Student: The target is Abnormal eversion of vulva protein 20, from leotiomyceta.

Its sequence is: MLTIDASGLDNAGKTTIVKQIMKEDVTTVSPTLGFIIKTIDFEGYRLNIWDVGGQKTLRSYWKNYFEKTDTLVWVVDATDRLRVDDCRDELAGLLLEERLMGASLLIFLNKTDVEGCMTEDEVRERLRLDSIKTHKWTILHCSAMTGKNLHEGLQWVVQDAKDRLFLY

The starting minibinder is: EVLFVFVFLDEEQKLFEDFVSRLMKALKIADEKGLSIEEKVRIFEFLQSEFIAKLREYRRRKQ

Predicted complex (target, then binder):
């Protein structure tokens, strides 16, 4: 059983991003199923951020159960060219999930303040983002460590959710 | 590395919070009874389906 708080480091910075965003209102942890839910207020909306990265053996169960997700947030380490092909394959598999149809995709390109990191164009090509036709998506440069552009990402998430409400 | 984000207002957020509260309680009982991971996943599926149904009904009535 994994207590997910700050005990682990992740290579792409997902956990650090969550910490930088959080005013710590509500945190729910499932020790058994390995997920953390953090809830924040942003521009009058309640964003419920569900992190399922705790136990690899449980991840396959969670991909099938997040019906009604508004936004998938994908964190990419801009310095890690070695993992980008694996990220591409994992992302492609996730976007095929029927229960995630209708979700938007926000890609945080993290660590872009490091010299020699991948450019946005390189990431778009390597992840084949321009071929994604089934989900609305955007990519933003960020720094999980400093909080740079994390607010802009939240603005996109909320604006995107608002736009979908007007279409219904 | 993925995060799933749900954006709700008002009563929809209350429905989501009730779902999460019920899920946590049920998983605690399931742990105490020694249920398998597959059984716990079925509990999750059941409670999620109830939440989805309540969410749909709320949205339909607000049209």
């Amino acid at each position: 059983m994994l207590t997910i708080d700050a005990s682990g480091l992740d290579n792409a910075g997902k956990t650090t991003i969550v910490k930088q965003i959080m005013k710590e209102d509500v945190t729910t942890v499932s020790p058994t199923l390995g997920f953390i839910i953090k809830t924040i207020d942003f521009e009058g909306y309640r964003l419920n951020i569900w992190d399922v990265g705790g136990q690899k053996t449980l991840r396959s169960y969670w991909k099938n159960y997040f019906e009604k997700t508004d936004t998938l947030v994908w964190v990419v380490d801009a310095t890690d060219r070695l993992r980008v092909d694996d990220c591409r394959d994992e992302l492609a598999g996730l976007l095929l999930e029927e229960r995630l149809m209708g979700a938007s995709l926000l890609i945080f390109l993290n660590k872009t303040d490091v010299e020699g990191c991948m450019t946005e164009d390189e990431v778009r090509e390597r992840l084949r983002l321009d071929s994604i036709k089934t989900h609305k998506w955007t990519i933003l440069h960020c720094s999980a460590m400093t909080g740079k552009n994390l607010h802009e990402g939240l603005q996109w998430v909320v604006q995107d959710a608002k736009d979908r409400l007007f279409l219904y | 590395e993925v995060l799933f984000v749900f954006v709700f207002l008002d009563e929809e957020q209350k429905l989501f919070e009730d779902f999460v509260s019920r899920l946590m309680k049920a998983l605690k009982i399931a742990d105490e009874k020694g249920l398998s991971i597959e059984e716990k996943v079925r509990i999750f599926e059941f409670l999620q389906s109830e939440f989805i149904a309540k969410l749909r009904e709320y949205r339909r009535r607000k049209q």

Tutor: All structures and binding outcomes here are computed predictions, not laboratory measurements.

Student: What comes of changing the binder's E to Y at position 17 and Q to I at position 48?

Tutor: This candidate ranks far lower than the start, which remains the template. In the binder's helices, E17 forms a salt bridge with target R46, and Q48 hydrogen-bonds to the backbone of target Y65. The mutant cannot be placed reliably, so its contacts and each mutation's share are unknown.

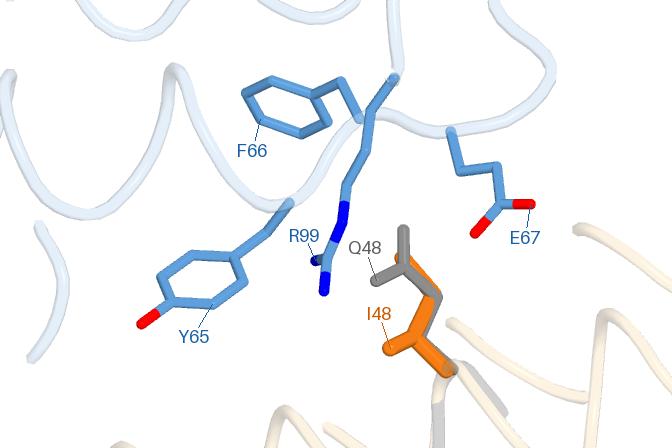
Q to I at position 48, overlaid on the template's pose, with the old side chain gray, the new one orange and target Y65, F66 and E67 blue. Only one of the repeated predictions is pictured each time, with dashes for its possible hydrogen bonds; the text counts only contacts that most of the models share.

Student: What about E to Q at position 1 and L to N at position 9?

Tutor: The pair is predicted to bind more tightly and becomes the template. At the tip of the binder's strand, Q1 keeps the backbone bond to target V75, giving up a salt bridge to K14 but escaping the like charge of target D10. Binder loop residue 9 now only grazes target Y45. Reduced repulsion may help, though neither mutation is tested alone.

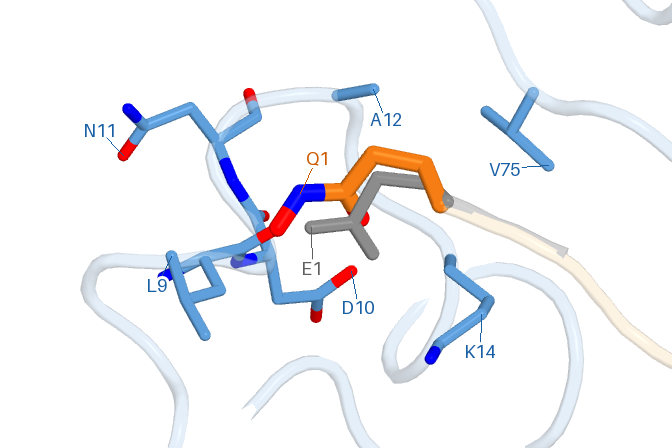
E to Q at position 1, beside target D10, K14 and V75.

Student: And Q to K at position 1, with L to Y at position 55?

Tutor: That is expected to reduce affinity. Binder K1 trades packing on target A12 for a salt bridge with D51, while position 55, in the second helix, still rests against target K68. These contacts do not readily explain the decline.

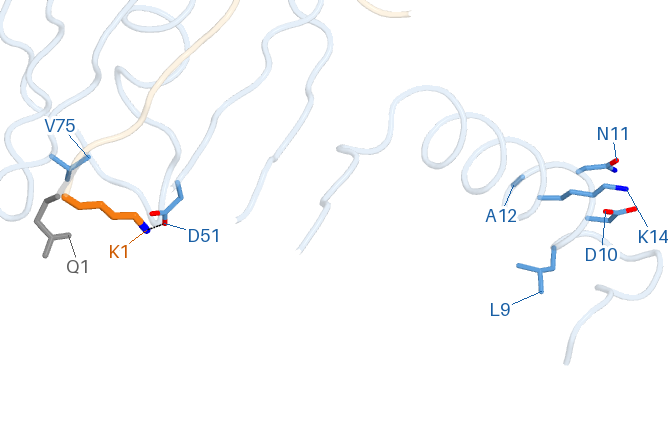
Q to K at position 1, near target A12, K14 and D51.

Student: How do V to Q at position 5 and E to Q at position 17 fare?

Tutor: They rank far lower, with no dependable binding arrangement. The template's V5 sits mid-strand against target L47, I49 and T71. A polar amide probably suits that largely hydrophobic patch poorly, although position 17 also loses its charge.

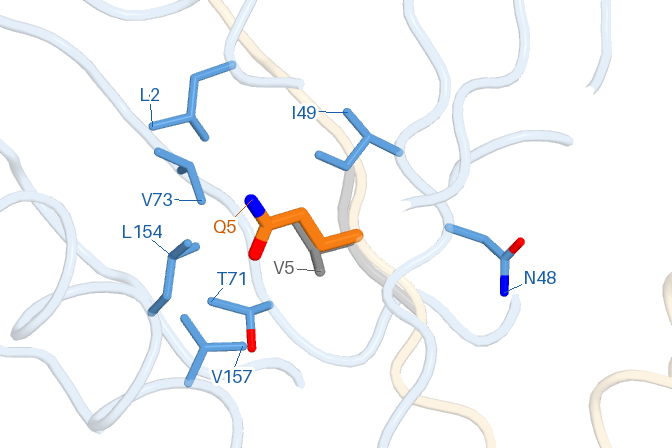
V to Q at position 5, among target I49, T71 and V73.

Student: What about V to L at position 2 and F to Q at position 6?

Tutor: This candidate is expected to be a much stronger binder, and is the new template. Binder L2 keeps target L72 and W74 and also reaches W62 and L94. Where F6 lies against target W50, K68 and T69, Q6 hydrogen-bonds to W50 and the E67 backbone. Elsewhere, binder D10 gains a salt bridge with target R46. Fuller packing and new polar bonds could both contribute.

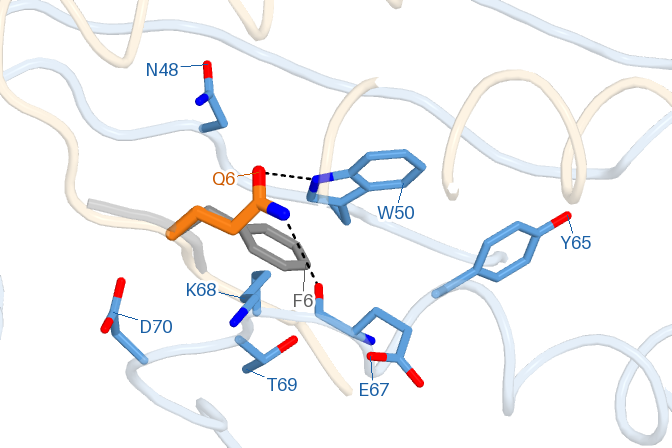
F to Q at position 6, with target N48, W50 and E67.

Student: Suppose we take F to S at position 16 and L to D at position 55?

Tutor: Predicted binding is much weaker. F16, in the binder's first helix, covers target I37, N48 and W50, whereas serine hardly reaches the surface. Binder D55 gains a salt bridge with target K68, which apparently cannot make up for the lost packing.

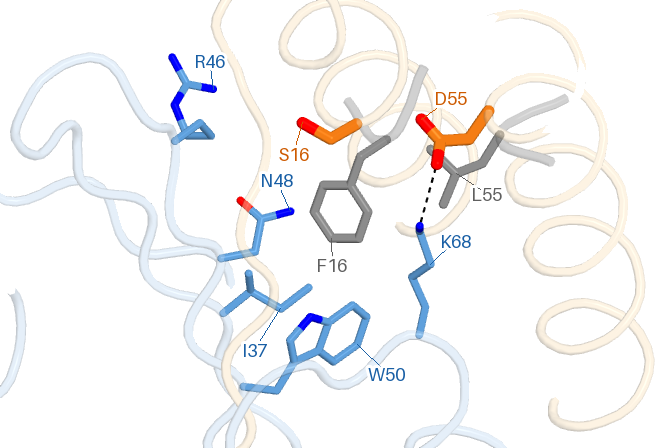
F to S at position 16 and L to D at position 55, with target I37, W50 and K68.

Student: And F to P at position 4, with M to Q at position 24?

Tutor: The candidate is inferior by the score. Proline retains a backbone bond to target W50 but loses the ring's contacts with V52 and L100, plausibly underfilling a hydrophobic pocket. In the binder's first helix, Q24 replaces packing on target T28 with a hydrogen bond to its backbone.

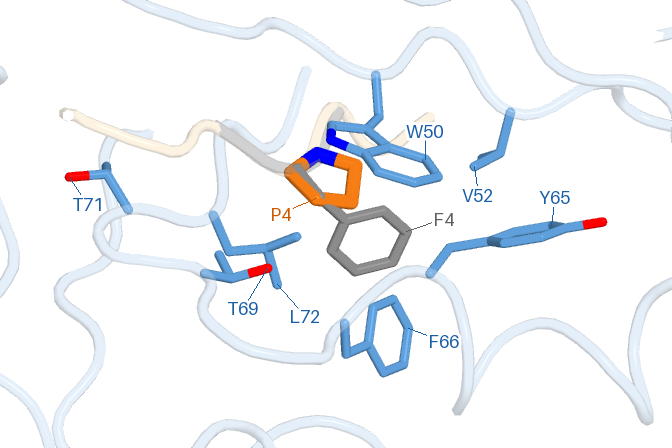
F to P at position 4, among target W50, V52 and F66.

Student: What of F to L at position 4 and Q to Y at position 48?

Tutor: They rank about level with the template, which stays. Binder L4 loses target L72 and L100 but keeps V52, F66 and T69, so an aromatic ring seems optional. Binder Y48 leans on target W50 and hydrogen-bonds to the backbone of E67 instead of N64.

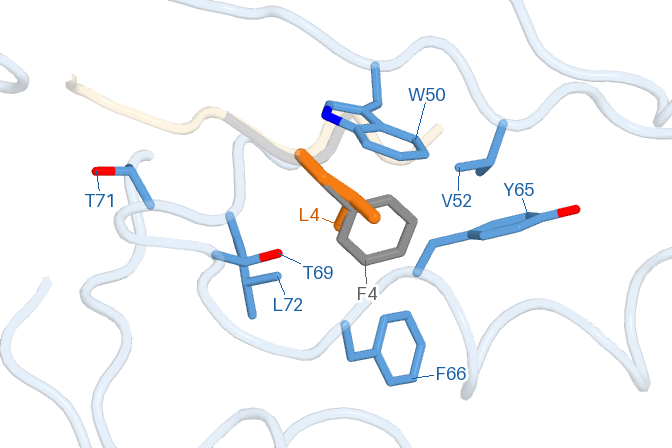
F to L at position 4, among target V52, F66 and T69.

Student: How about Q to V at position 6 and V to L at position 20?

Tutor: These are expected to reduce affinity sharply. Valine keeps the strand's backbone pairing with target N48 but cannot make glutamine's side-chain bonds to W50 and E67, a likely cost. Binder residue 20 also shifts from target T28 to I37.

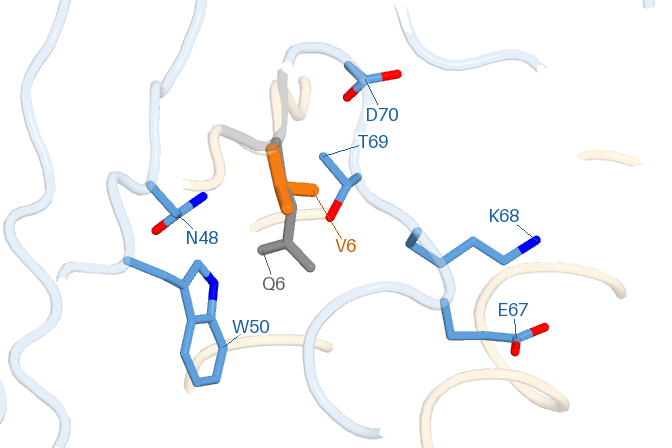
Q to V at position 6, beside target N48, W50 and E67.

Student: And Q to M at position 6, with E to S at position 45?

Tutor: This pair is predicted to bind more weakly. Methionine touches target W50 but lacks the amide's hydrogen bonds, suggesting that similar length is not enough. In the binder's second helix, S45 still bonds to target N64 but no longer packs against it.

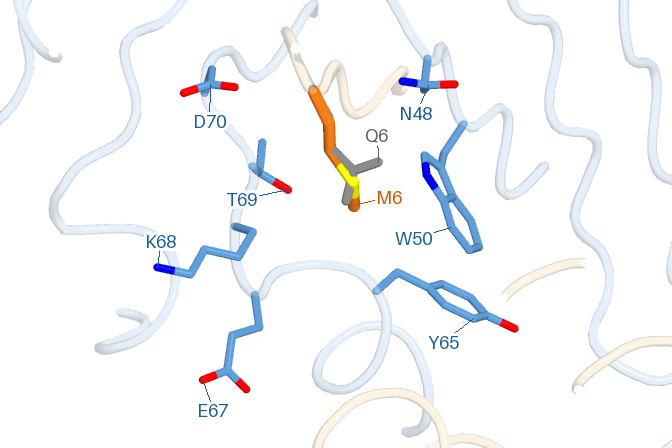
Q to M at position 6, near target W50 and E67.

Student: What happens with V to Q at position 5 and E to Q at position 45?

Tutor: The candidate ranks far lower and has no trustworthy placement. The template's E45 bond to target N64 may be affected, but two steep declines sharing glutamine at position 5 point toward disrupted packing on target L47 and I49.

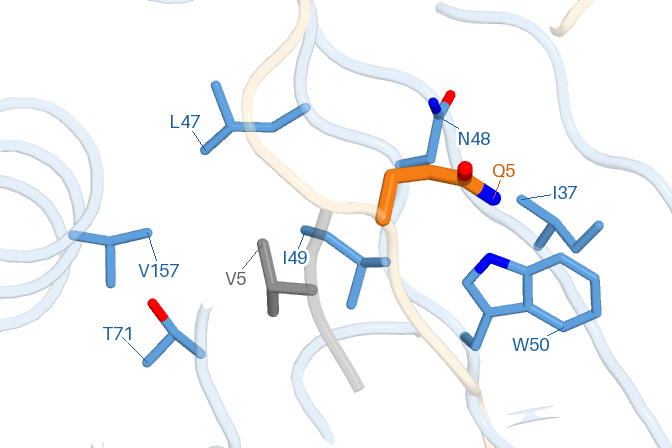
V to Q at position 5, overlaid on the template's pose, with target L47, I49 and T71.

Student: What about D to Y at position 31 and E to N at position 45?

Tutor: Expected affinity is essentially unchanged, so the template stays. Binder D31 only brushes target T32, and tyrosine finds no lasting partner. Binder N45 preserves the hydrogen bond to target N64, so charge there appears unnecessary.

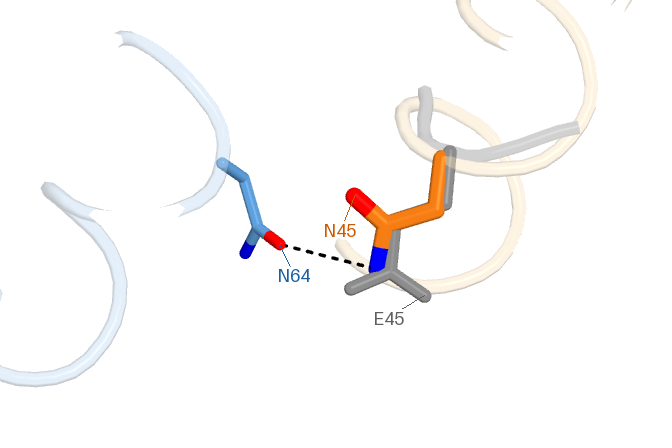
E to N at position 45, beside target N64.

Student: And Q to K at position 13, with M to L at position 24?

Tutor: That is expected to be a much weaker binder. Q13, in the binder's first helix, hydrogen-bonds to target N48. Lysine loses that bond and puts positive charge beside target R46, whose salt bridge with binder D10 disappears. Since L24 still meets target T28, lysine is the likelier cause.

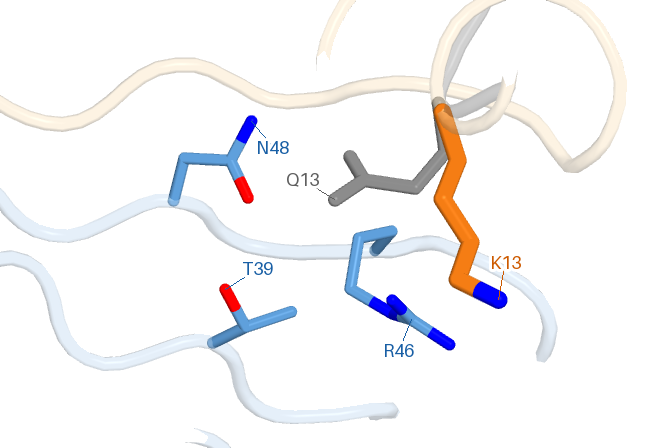
Q to K at position 13, with target T39, R46 and N48.

Student: How do Q to Y at position 13 and K to Q at position 40 compare?

Tutor: They rank lower. Tyrosine lies across target T39, R46 and N48 without the hydrogen bond, and binder E17 loses its salt bridge. Binder residue 40 also loosens its contact with target T32, so either mutation may be responsible.

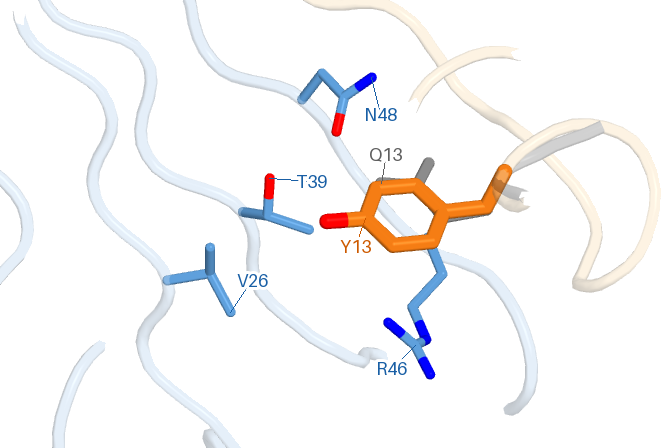
Q to Y at position 13, against target T39, R46 and N48.

Student: What of L to S at position 3 and F to D at position 16?

Tutor: The result is far inferior by the score, with an uncertain binding position. The template's L3 packs against target I49, D51 and V73, and its F16 against target I37, N48 and W50. Small polar replacements probably strip hydrophobic support from both strand and helix.

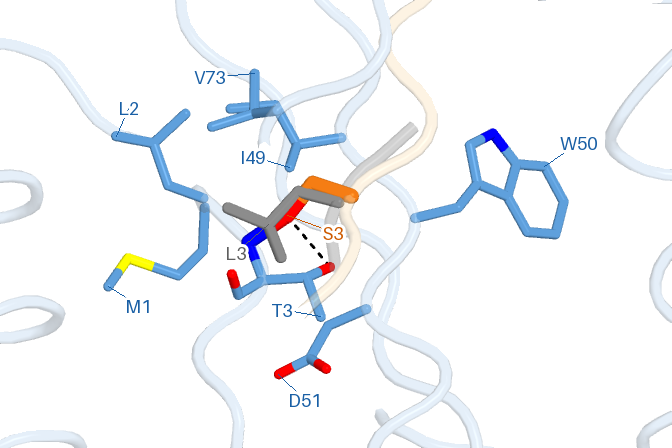
L to S at position 3, near target I49, D51 and V73.

Student: And L to A at position 2, with I to E at position 29?

Tutor: Predicted binding is about the same, and the template is kept. Alanine retains only target W74, while binder position 29 has no stable contact either way. Leucine's extra packing thus seems dispensable, suggesting that Q6 drives the earlier large gain.

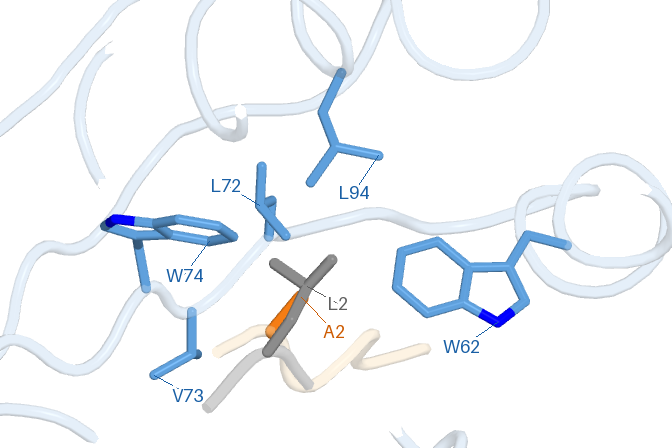
L to A at position 2, among target W62, W74 and L94.

Student: What follows from L to S at position 3 and V to R at position 5?

Tutor: The candidate is predicted to bind far more weakly, and no convincing complex emerges. Both original side chains touch target I49. Serine presumably leaves a gap, while arginine brings bulk and charge to a nonpolar surface.

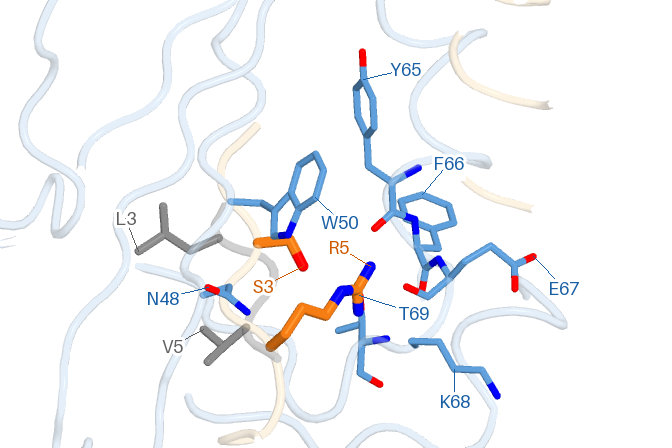
L to S at position 3 and V to R at position 5, overlaid on the template's pose, with target N48, W50 and F66.

Student: How about E to D at position 17 and D to K at position 31?

Tutor: The ranking hardly moves, and the template stands. The shorter aspartate loses the salt bridge to target R46, and binder K31 has no steady partner. That bridge appears expendable, so its loss alone is unlikely to explain the earlier declines involving position 17.

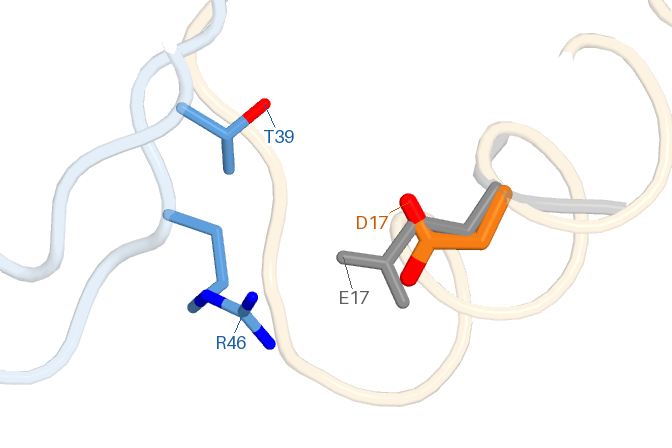
E to D at position 17, near target T39 and R46.

Student: Which design is best overall?

Tutor: The one combining E to Q at position 1, V to L at position 2, F to Q at position 6 and L to N at position 9. It ranks far higher than the start, with a confidently predicted interface.

Its sequence is: QLLFVQVFNDEEQKLFEDFVSRLMKALKIADEKGLSIEEKVRIFEFLQSEFIAKLREYRRRKQ

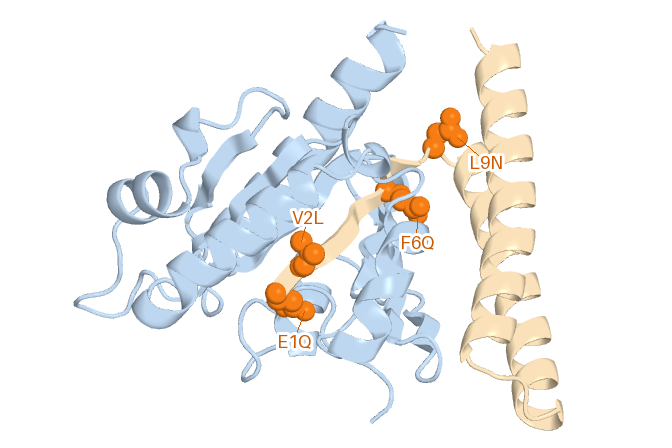
The final complex, with the target pale blue, the binder pale orange and side chains that differ from the start as orange spheres.

Student: What does this target want from a binder?

Tutor: The predictions favor a strand that pairs its backbone with target R46, N48 and W50 on one side and D70, T71, V73 and V75 on the other. They favor hydrophobic side chains at binder positions 3, 4 and 5, with phenylalanine or leucine at 4, then glutamine at 6 to bond with target W50 and E67. On the binder's first helix, they favor Q13 bonding to target N48 and F16 covering target I37 and W50.

Binder positions 2, 29 and 31 look tolerant. Because the mutations come in pairs, individual roles are inferred, but the predictions argue against polar residues at 3, 5 and 16, proline at 4, nonpolar residues at 6, and positive charge at 13, beside target R46.